The target is the ribonuclease VapC from Actinomycetes. The binder, a nanobody (VHH), is modelled against a site formed by several helices and their adjoining loops.

Target sequence: MVTYYYLDSSVAVRIVLGHSSSAAQWFDSTTGRDDDRVVSSRILRTEITRVLRRESLPVTVRDQVLDYVDTIPLDHAVLQEAEAIIPHIRTLDAIHLASALRSGLEDLAVVTHDTTMKSVAAAIGFRITDPVG

Starting nanobody sequence: QVQLQESGGGLVQPGGSLRLSCAASGDTSNVYRVGWYRQAPGHQRELVAVKAPGWITGYTESVKGRFTISRDNARKMVYLQMNSLKPEDTAVYYCNAKASENPDPDSPETDYWGQGTQVTVSS

The two are predicted to dock like this:
Amino acid sequence: MVTYYYLDSSVAVRIVLGHSSSAAQWFDSTTGRDDDRVVSSRILRTEITRVLRRESLPVTVRDQVLDYVDTIPLDHAVLQEAEAIIPHIRTLDAIHLASALRSGLEDLAVVTHDTTMKSVAAAIGFRITDPVG
Amino acid sequence: QVQLQESGGGLVQPGGSLRLSCAASGDTSNVYRVGWYRQAPGHQRELVAVKAPGWITGYTESVKGRFTISRDNARKMVYLQMNSLKPEDTAVYYCNAKASENPDPDSPETDYWGQGTQVTVSS
Repeated sequence: MVTYYYLDSSVAVRIVLGHSSSAAQWFDSTTGRDDDRVVSSRILRTEITRVLRRESLPVTVRDQVLDYVDTIPLDHAVLQEAEAIIPHIRTLDAIHLASALRSGLEDLAVVTHDTTMKSVAAAIGFRITDPVG
Repeated sequence: QVQLQESGGGLVQPGGSLRLSCAASGDTSNVYRVGWYRQAPGHQRELVAVKAPGWITGYTESVKGRFTISRDNARKMVYLQMNSLKPEDTAVYYCNAKASENPDPDSPETDYWGQGTQVTVSS
């Protein structure tokens, strides 16, 4: 049985900036196991890239995370799903949750450090994990 | 407070190698990212290499494949192995450490810098 982890930007950004060693350890351990898979939206690449540019860090740092993440395309269906989420949440977070919903993956946990994301994801029915703490 | 002291610079021929060292002293418990920067006369200081906890490393494109950053936490040392050196690598090299009690993308952080060590690549 494969366990899926949906990685949002709040955790991914903390990994690439070096802000959370526990999140980095979680990611390394999880992607090293065959029965675990990490997934996210295509928008994650954009978010990480913008953060790396803001911090004046090499953009290629993103590959050390993104090479191990299976990408869900951002399309009309995902955007329509994001519009349908009833609890208030920021647009980019709604896109992430819609991508998780449209993935069709049955054993999926949302991986986030953002308190609003945790609350809305749980209300929708997702399992939550926070490797930042 | 963190104090950084670089060593290992010098004059080397093109194609040669140097290993820079950076000794950290003081309270390093909040240092979450280390790096090397360089500055040639008349140019802005530029990132050369960065290392974060775990496995995250980054290199500016012009040194990728030639330079390697490493860190020895027990000895409080940061290293930059520079191979296949080119005249364009001539600069003062600075060690950098970033620290924060609670690292977060939107929180303030402190930068510590060494005094620099000169690297000159000339035939």

All structures and effects on binding are computational predictions, not measurements. Residues are numbered sequentially along each chain, without an antibody scheme. Each design modifies the reference, the best nanobody so far, which is initially the starting sequence.

Design 1 substitutes R to K at position 33 in CDR1 and P to Y at position 105 in CDR3. Binder R33 hydrogen-bonds to the target's L17 backbone and touches its L57, while binder P105 rests on target R14 and H19. Given these substitutions, predicted binding drops sharply. No reliable binding mode emerges, so neither substitution can be singled out, and both are discarded.

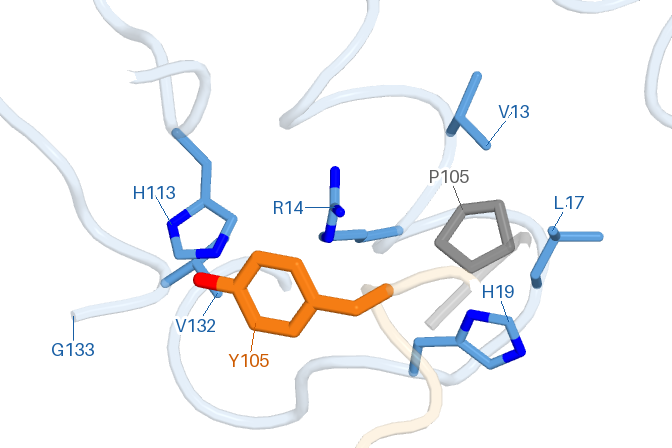
P to Y at position 105, overlaid on the earlier pose, with the old side chain gray, the new one orange and target residues, including R14 and H19, blue. Each close-up shows one of several predicted models, with close polar atoms joined by dashes; a bond that most other predictions lack is treated as absent in the text.

Design 2 substitutes P to D at position 103 in CDR3, where the proline touches target H19. Introducing it is expected to leave binding about the same, and the reference stands. The aspartate forms a salt bridge and a backbone hydrogen bond with target R14, and binder R33 pairs with target E55. However, binder D104 loses its own bridge to R14, so the changes may cancel.

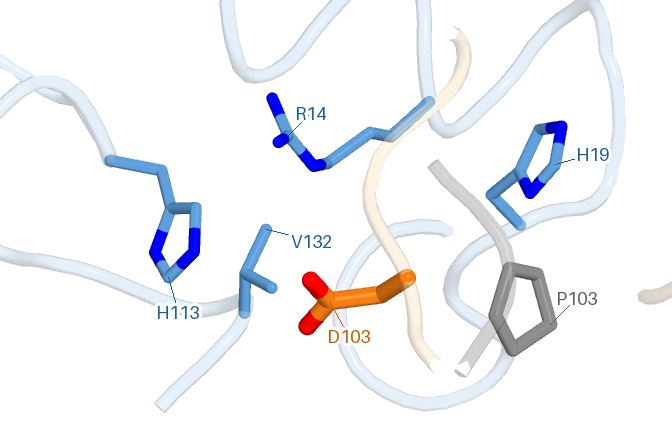
P to D at position 103, with target R14, H19, H113 and V132.

Design 3 substitutes R to I at position 33 and D to E at position 104 in CDR3. The arginine contacts target L17 and L57, and the aspartate pairs with target R14. With both changes, the modelled complex seems more loosely bound, and neither is kept. The nanobody sits differently, its I33 against target E55 and its E104 bridging to target R90 but close to the like-charged target D114. This rearrangement obscures the individual effects.

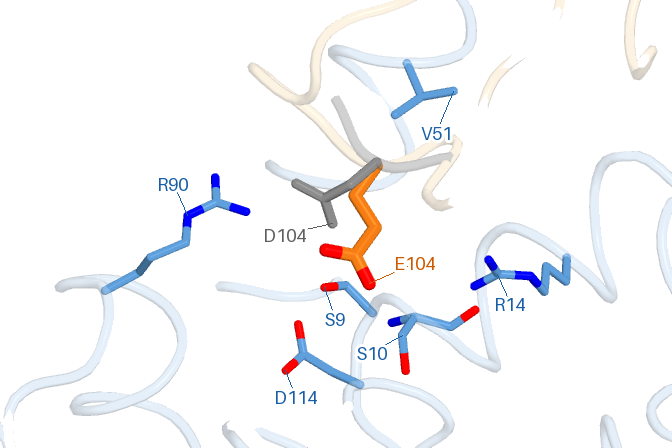
D to E at position 104, with the old binder overlaid on the new pose, near target S10, R14, R90 and D114.

Design 4 substitutes T to A at position 57 and G to T at position 58, both in CDR2. The threonine's backbone hydrogen-bonds to target Q64, and the glycine grazes target P58 and V61. This variant is predicted to leave the nanobody far less able to bind, and is dropped. Its placement is uncertain. A branched side chain may not fit where the glycine sits, although that substitution is not tested alone.

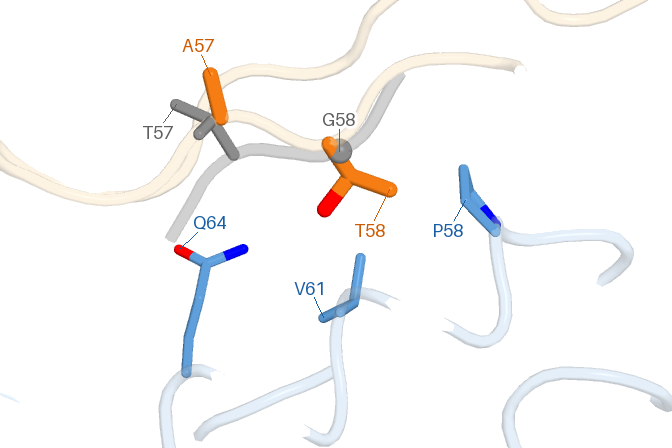
T to A at position 57 and G to T at position 58, overlaid on the earlier pose, with target P58, V61 and Q64.

Design 5 substitutes I to P at position 56 in CDR2, where the isoleucine lies against target I15. If proline is introduced, the computed verdict is severe impairment, so the reference holds. No dependable pose results. Proline removes a branched hydrophobic side chain and restricts the backbone, either of which could unseat CDR2.

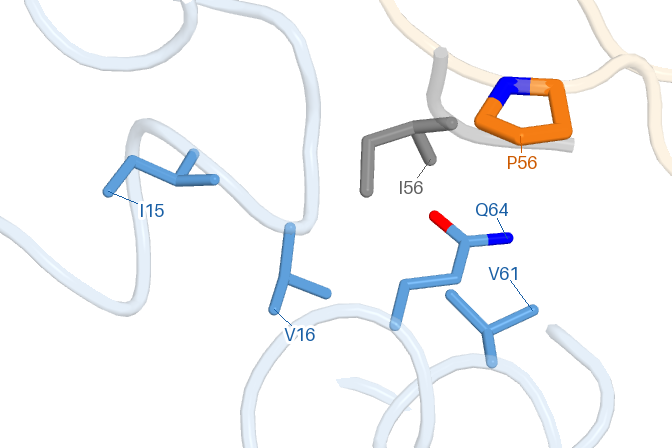
I to P at position 56, with target I15, V16, V61 and Q64.

Design 6 substitutes D to P at position 104, where the aspartate forms a salt bridge with target R14. Predicted binding falls steeply, and the aspartate is retained. The proline touches target H19 but cannot pair with R14, and binder P105 loses its packing against both. Lost charge and a distorted loop probably contribute together.

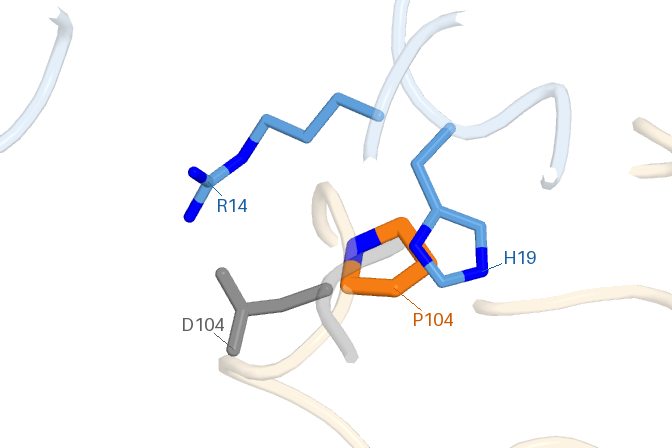
D to P at position 104, with target R14 and H19.

Design 7 combines P to D at position 103 with E to Q at position 109 in CDR3. The proline touches target H19, and the glutamate lies near target E55. Introducing the pair is predicted to raise binding, and this design becomes the reference. Binder D103 again takes over target R14 from binder D104, and binder R33 bridges to target E55, which the new glutamine only brushes. Since design 2 forms both bridges without benefit, the gain probably comes from relieving repulsion between the two glutamates, at least when D103 is present.

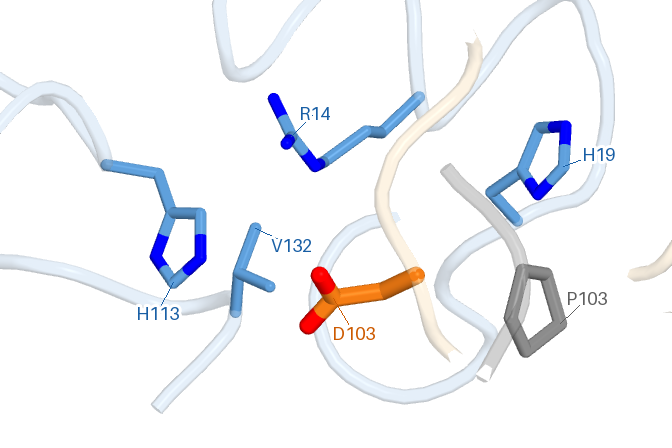
P to D at position 103, with target R14, H19, H113 and V132.

Design 8 substitutes P to I at position 105 and Q to L at position 109. The proline nestles among target V13, R14, L17 and H19, whereas the glutamine makes only marginal contact. With these substitutions, the modelled complex seems much more loosely bound, and both are rejected. The nanobody cannot be placed reliably. Design 1 also replaces P105, hinting that its ring shapes CDR3, but neither design isolates it.

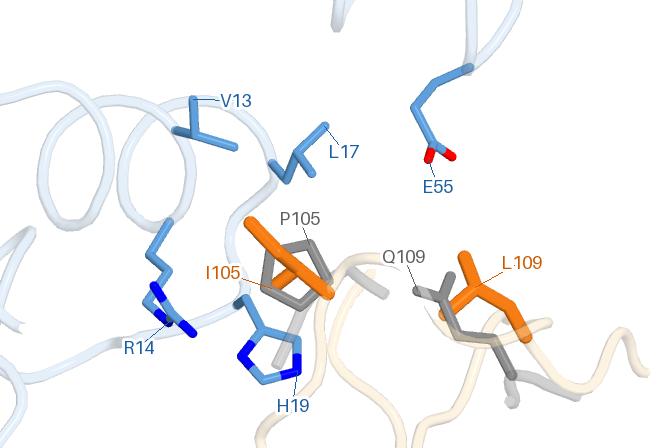
P to I at position 105 and Q to L at position 109, with target V13, R14, L17, H19 and E55.

Design 9 substitutes S to T at position 100 and D to Y at position 103, both in CDR3. The serine skims target H19, and the aspartate pairs with target R14 and touches target V132. The variant is expected to be far less able to bind, leaving the reference unchanged. No trustworthy contacts are available, but a bulky, neutral tyrosine would forfeit the salt bridge and might crowd the site.

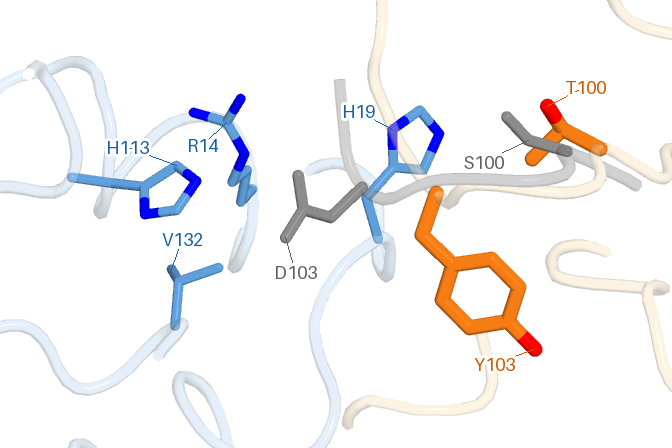
S to T at position 100 and D to Y at position 103, with target R14, H19 and V132.

Design 10 pairs Y to F at position 32 in CDR1 with S to T at position 100. The tyrosine covers target L17, G18 and H19, and the serine just reaches H19. If both are introduced, the computed verdict is essentially no change, and neither is adopted. Binder F32 still covers target G18 and H19, suggesting that the hydroxyl is dispensable. Binder T100 stays peripheral and appears tolerated, which points to position 103 as the likelier problem in design 9.

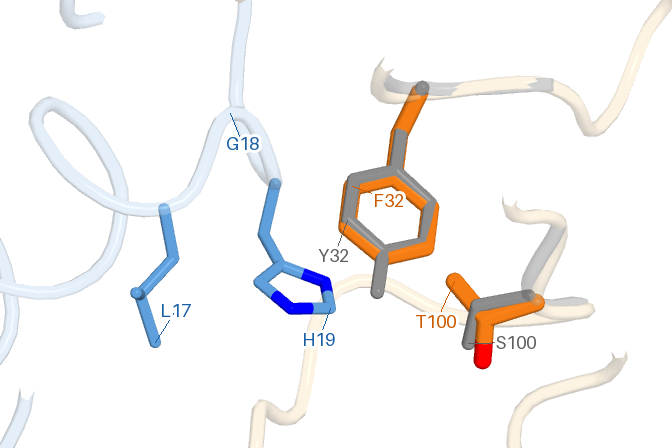
Y to F at position 32 and S to T at position 100, with target L17, G18 and H19.

Design 11 substitutes I to L at position 56 and G to P at position 58. The isoleucine meets target I15, and the glycine lightly contacts target P58 and V61. Given this pair, predicted binding drops greatly, and the reference stays. The leucine touches target Q64 and the proline target V61, but binder framework residues L47 and V50 leave target L57. Reshaping CDR2 may pry this neighboring hydrophobic patch apart.

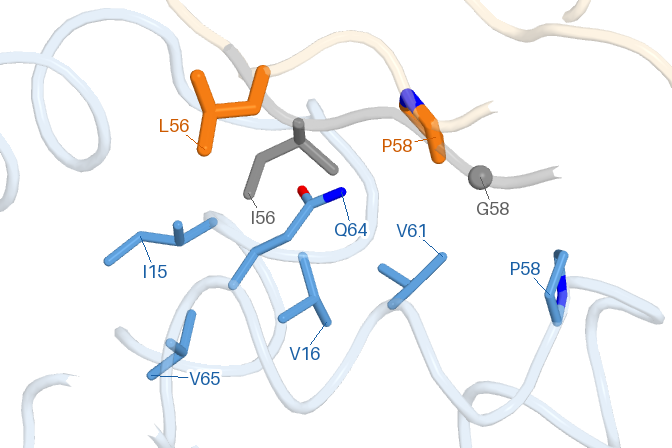
I to L at position 56 and G to P at position 58, with target I15, P58, V61 and Q64.

Design 12 substitutes Y to H at position 32, where the tyrosine lies over target L17, G18 and H19. Introducing histidine is expected to raise binding, making this the new reference. The smaller ring still rests on G18 and H19 and now hydrogen-bonds to the L17 backbone, while binder framework K64 gains a hydrogen bond to target T60. A ring nitrogen, absent from tyrosine and phenylalanine, plausibly suits this stretch of target backbone.

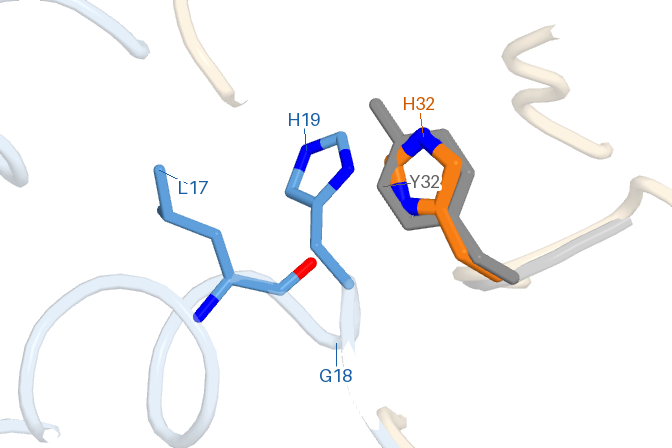
Y to H at position 32, with target L17, G18 and H19.

Design 13 applies I to P at position 56 to this reference, where the isoleucine contacts target I15 and V16. With proline, the modelled complex seems far more loosely bound, and isoleucine is kept. As in design 5, no convincing pose is found, suggesting that gains elsewhere cannot offset this disturbance of CDR2.

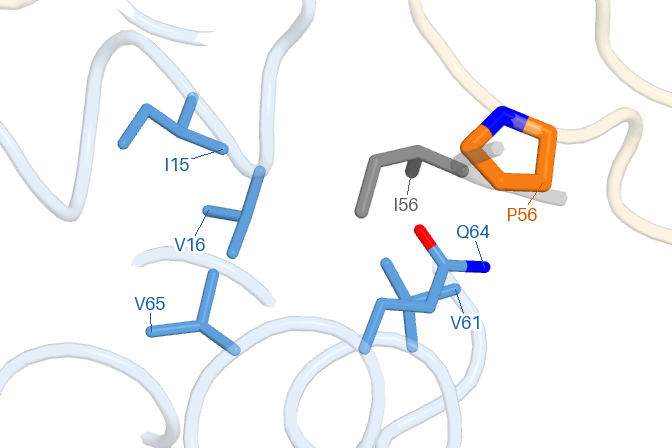
I to P at position 56, with target I15, V16, V61, Q64 and V65.

Design 14 substitutes D to Y at position 106 in CDR3, where the aspartate forms a salt bridge with target R54. The variant is predicted to leave the nanobody less able to bind, and is set aside. The tyrosine leans against R54, and binder K64 loses its bond to target T60. Aromatic packing apparently does not make up for a complementary charge beside this arginine.

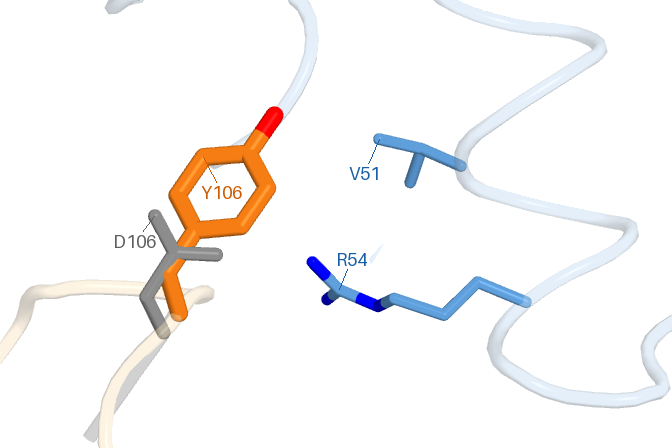
D to Y at position 106, with target V51 and R54.

Design 15 substitutes R to Q at position 33. The arginine bonds to the target's L17 backbone, pairs with its E55 and touches its L57. If glutamine is introduced, the computed verdict is strong impairment, so arginine remains. Glutamine scarcely reaches L17 or L57, and although binder Q109 now hydrogen-bonds to target E55, the salt bridge is gone. Both reach and charge probably matter, consistent with the lysine and isoleucine variants in designs 1 and 3.

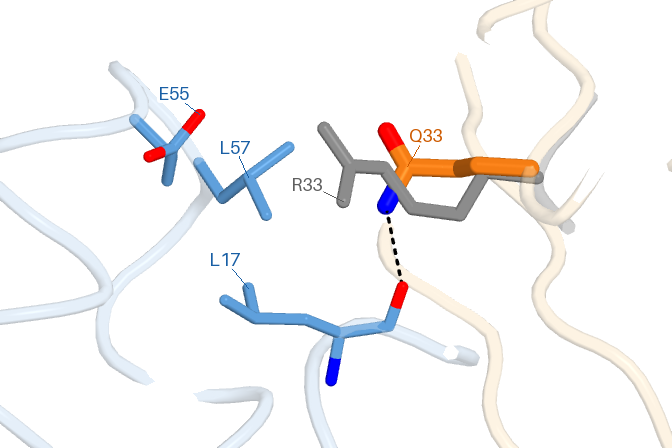
R to Q at position 33, with target L17, E55 and L57.

Design 16 substitutes P to V at position 53 and T to K at position 57, both in CDR2. The proline touches target G18 and S21, and the threonine's backbone bonds to target Q64. Given both substitutions, predicted binding rises, and the design becomes the reference. The new residues preserve those contacts. Binder W55 gains a hydrogen bond to the target's A24 backbone and binder I56 reaches target V61 and Q64, although binder R33 releases target L17 and L57. CDR2 may settle more closely, but neither substitution can be credited alone.

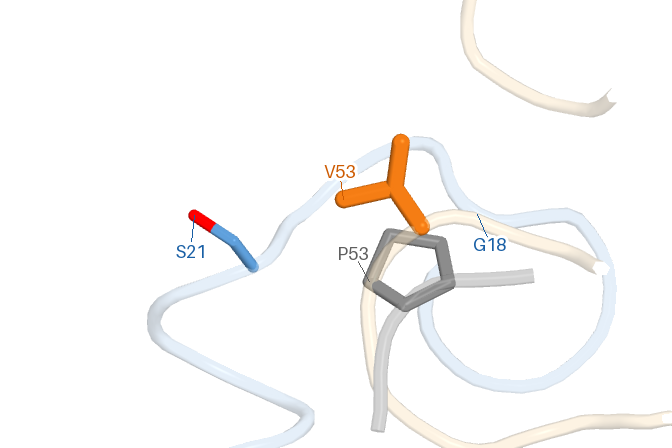
P to V at position 53, with target G18 and S21.

Design 17 substitutes H to Y at position 32 and V to G at position 53. The histidine bonds to the target's L17 backbone, and the valine contacts target G18 and S21. Introducing both is predicted to lower binding, and neither is carried forward. Tyrosine packs without the hydrogen bond, and glycine hardly reaches G18. The result agrees with design 12, though lost packing and added flexibility at position 53 may also contribute.

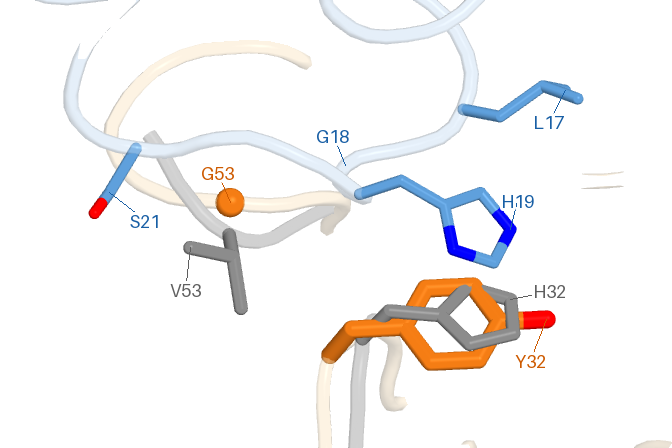
H to Y at position 32 and V to G at position 53, with target L17, G18, H19 and S21.

The best overall is design 16, which has a confidently modelled interface and is predicted to bind far better than the starting nanobody. It carries Y to H at position 32, P to V at position 53, T to K at position 57, P to D at position 103 and E to Q at position 109.

Final nanobody sequence: QVQLQESGGGLVQPGGSLRLSCAASGDTSNVHRVGWYRQAPGHQRELVAVKAVGWIKGYTESVKGRFTISRDNARKMVYLQMNSLKPEDTAVYYCNAKASENDDPDSPQTDYWGQGTQVTVSS

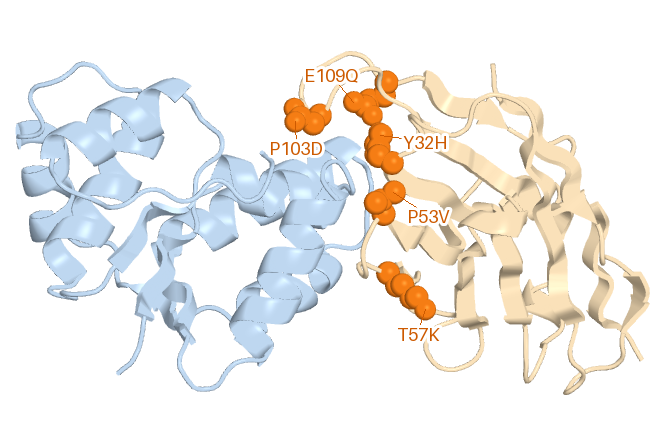
The final complex, with the target pale blue, the binder pale orange and side chains that differ from the start as orange spheres.

The predictions favor a binder that matches this target's charges, with aspartates at 103 and 106 facing target R14 and R54, arginine at 33 facing target E55, and neutral glutamine nearby at 109. At 32 they favor histidine, which both packs and bonds to the target's L17 backbone. Hydrophobic contact comes from binder W55 and I56 around target I15, binder L47 and V50 on target L57, and binder P105 beside target H19, although W55, L47 and V50 are never varied. Binder V53 and K57 are favored as a pair.

The predictions argue against proline at binder position 56 or 104, a shorter neutral residue at 33, an acid at 109, and tyrosine in place of the aspartate at 106 or, probably, 103. They also favor keeping binder G58 and P105, though that evidence comes only from paired substitutions.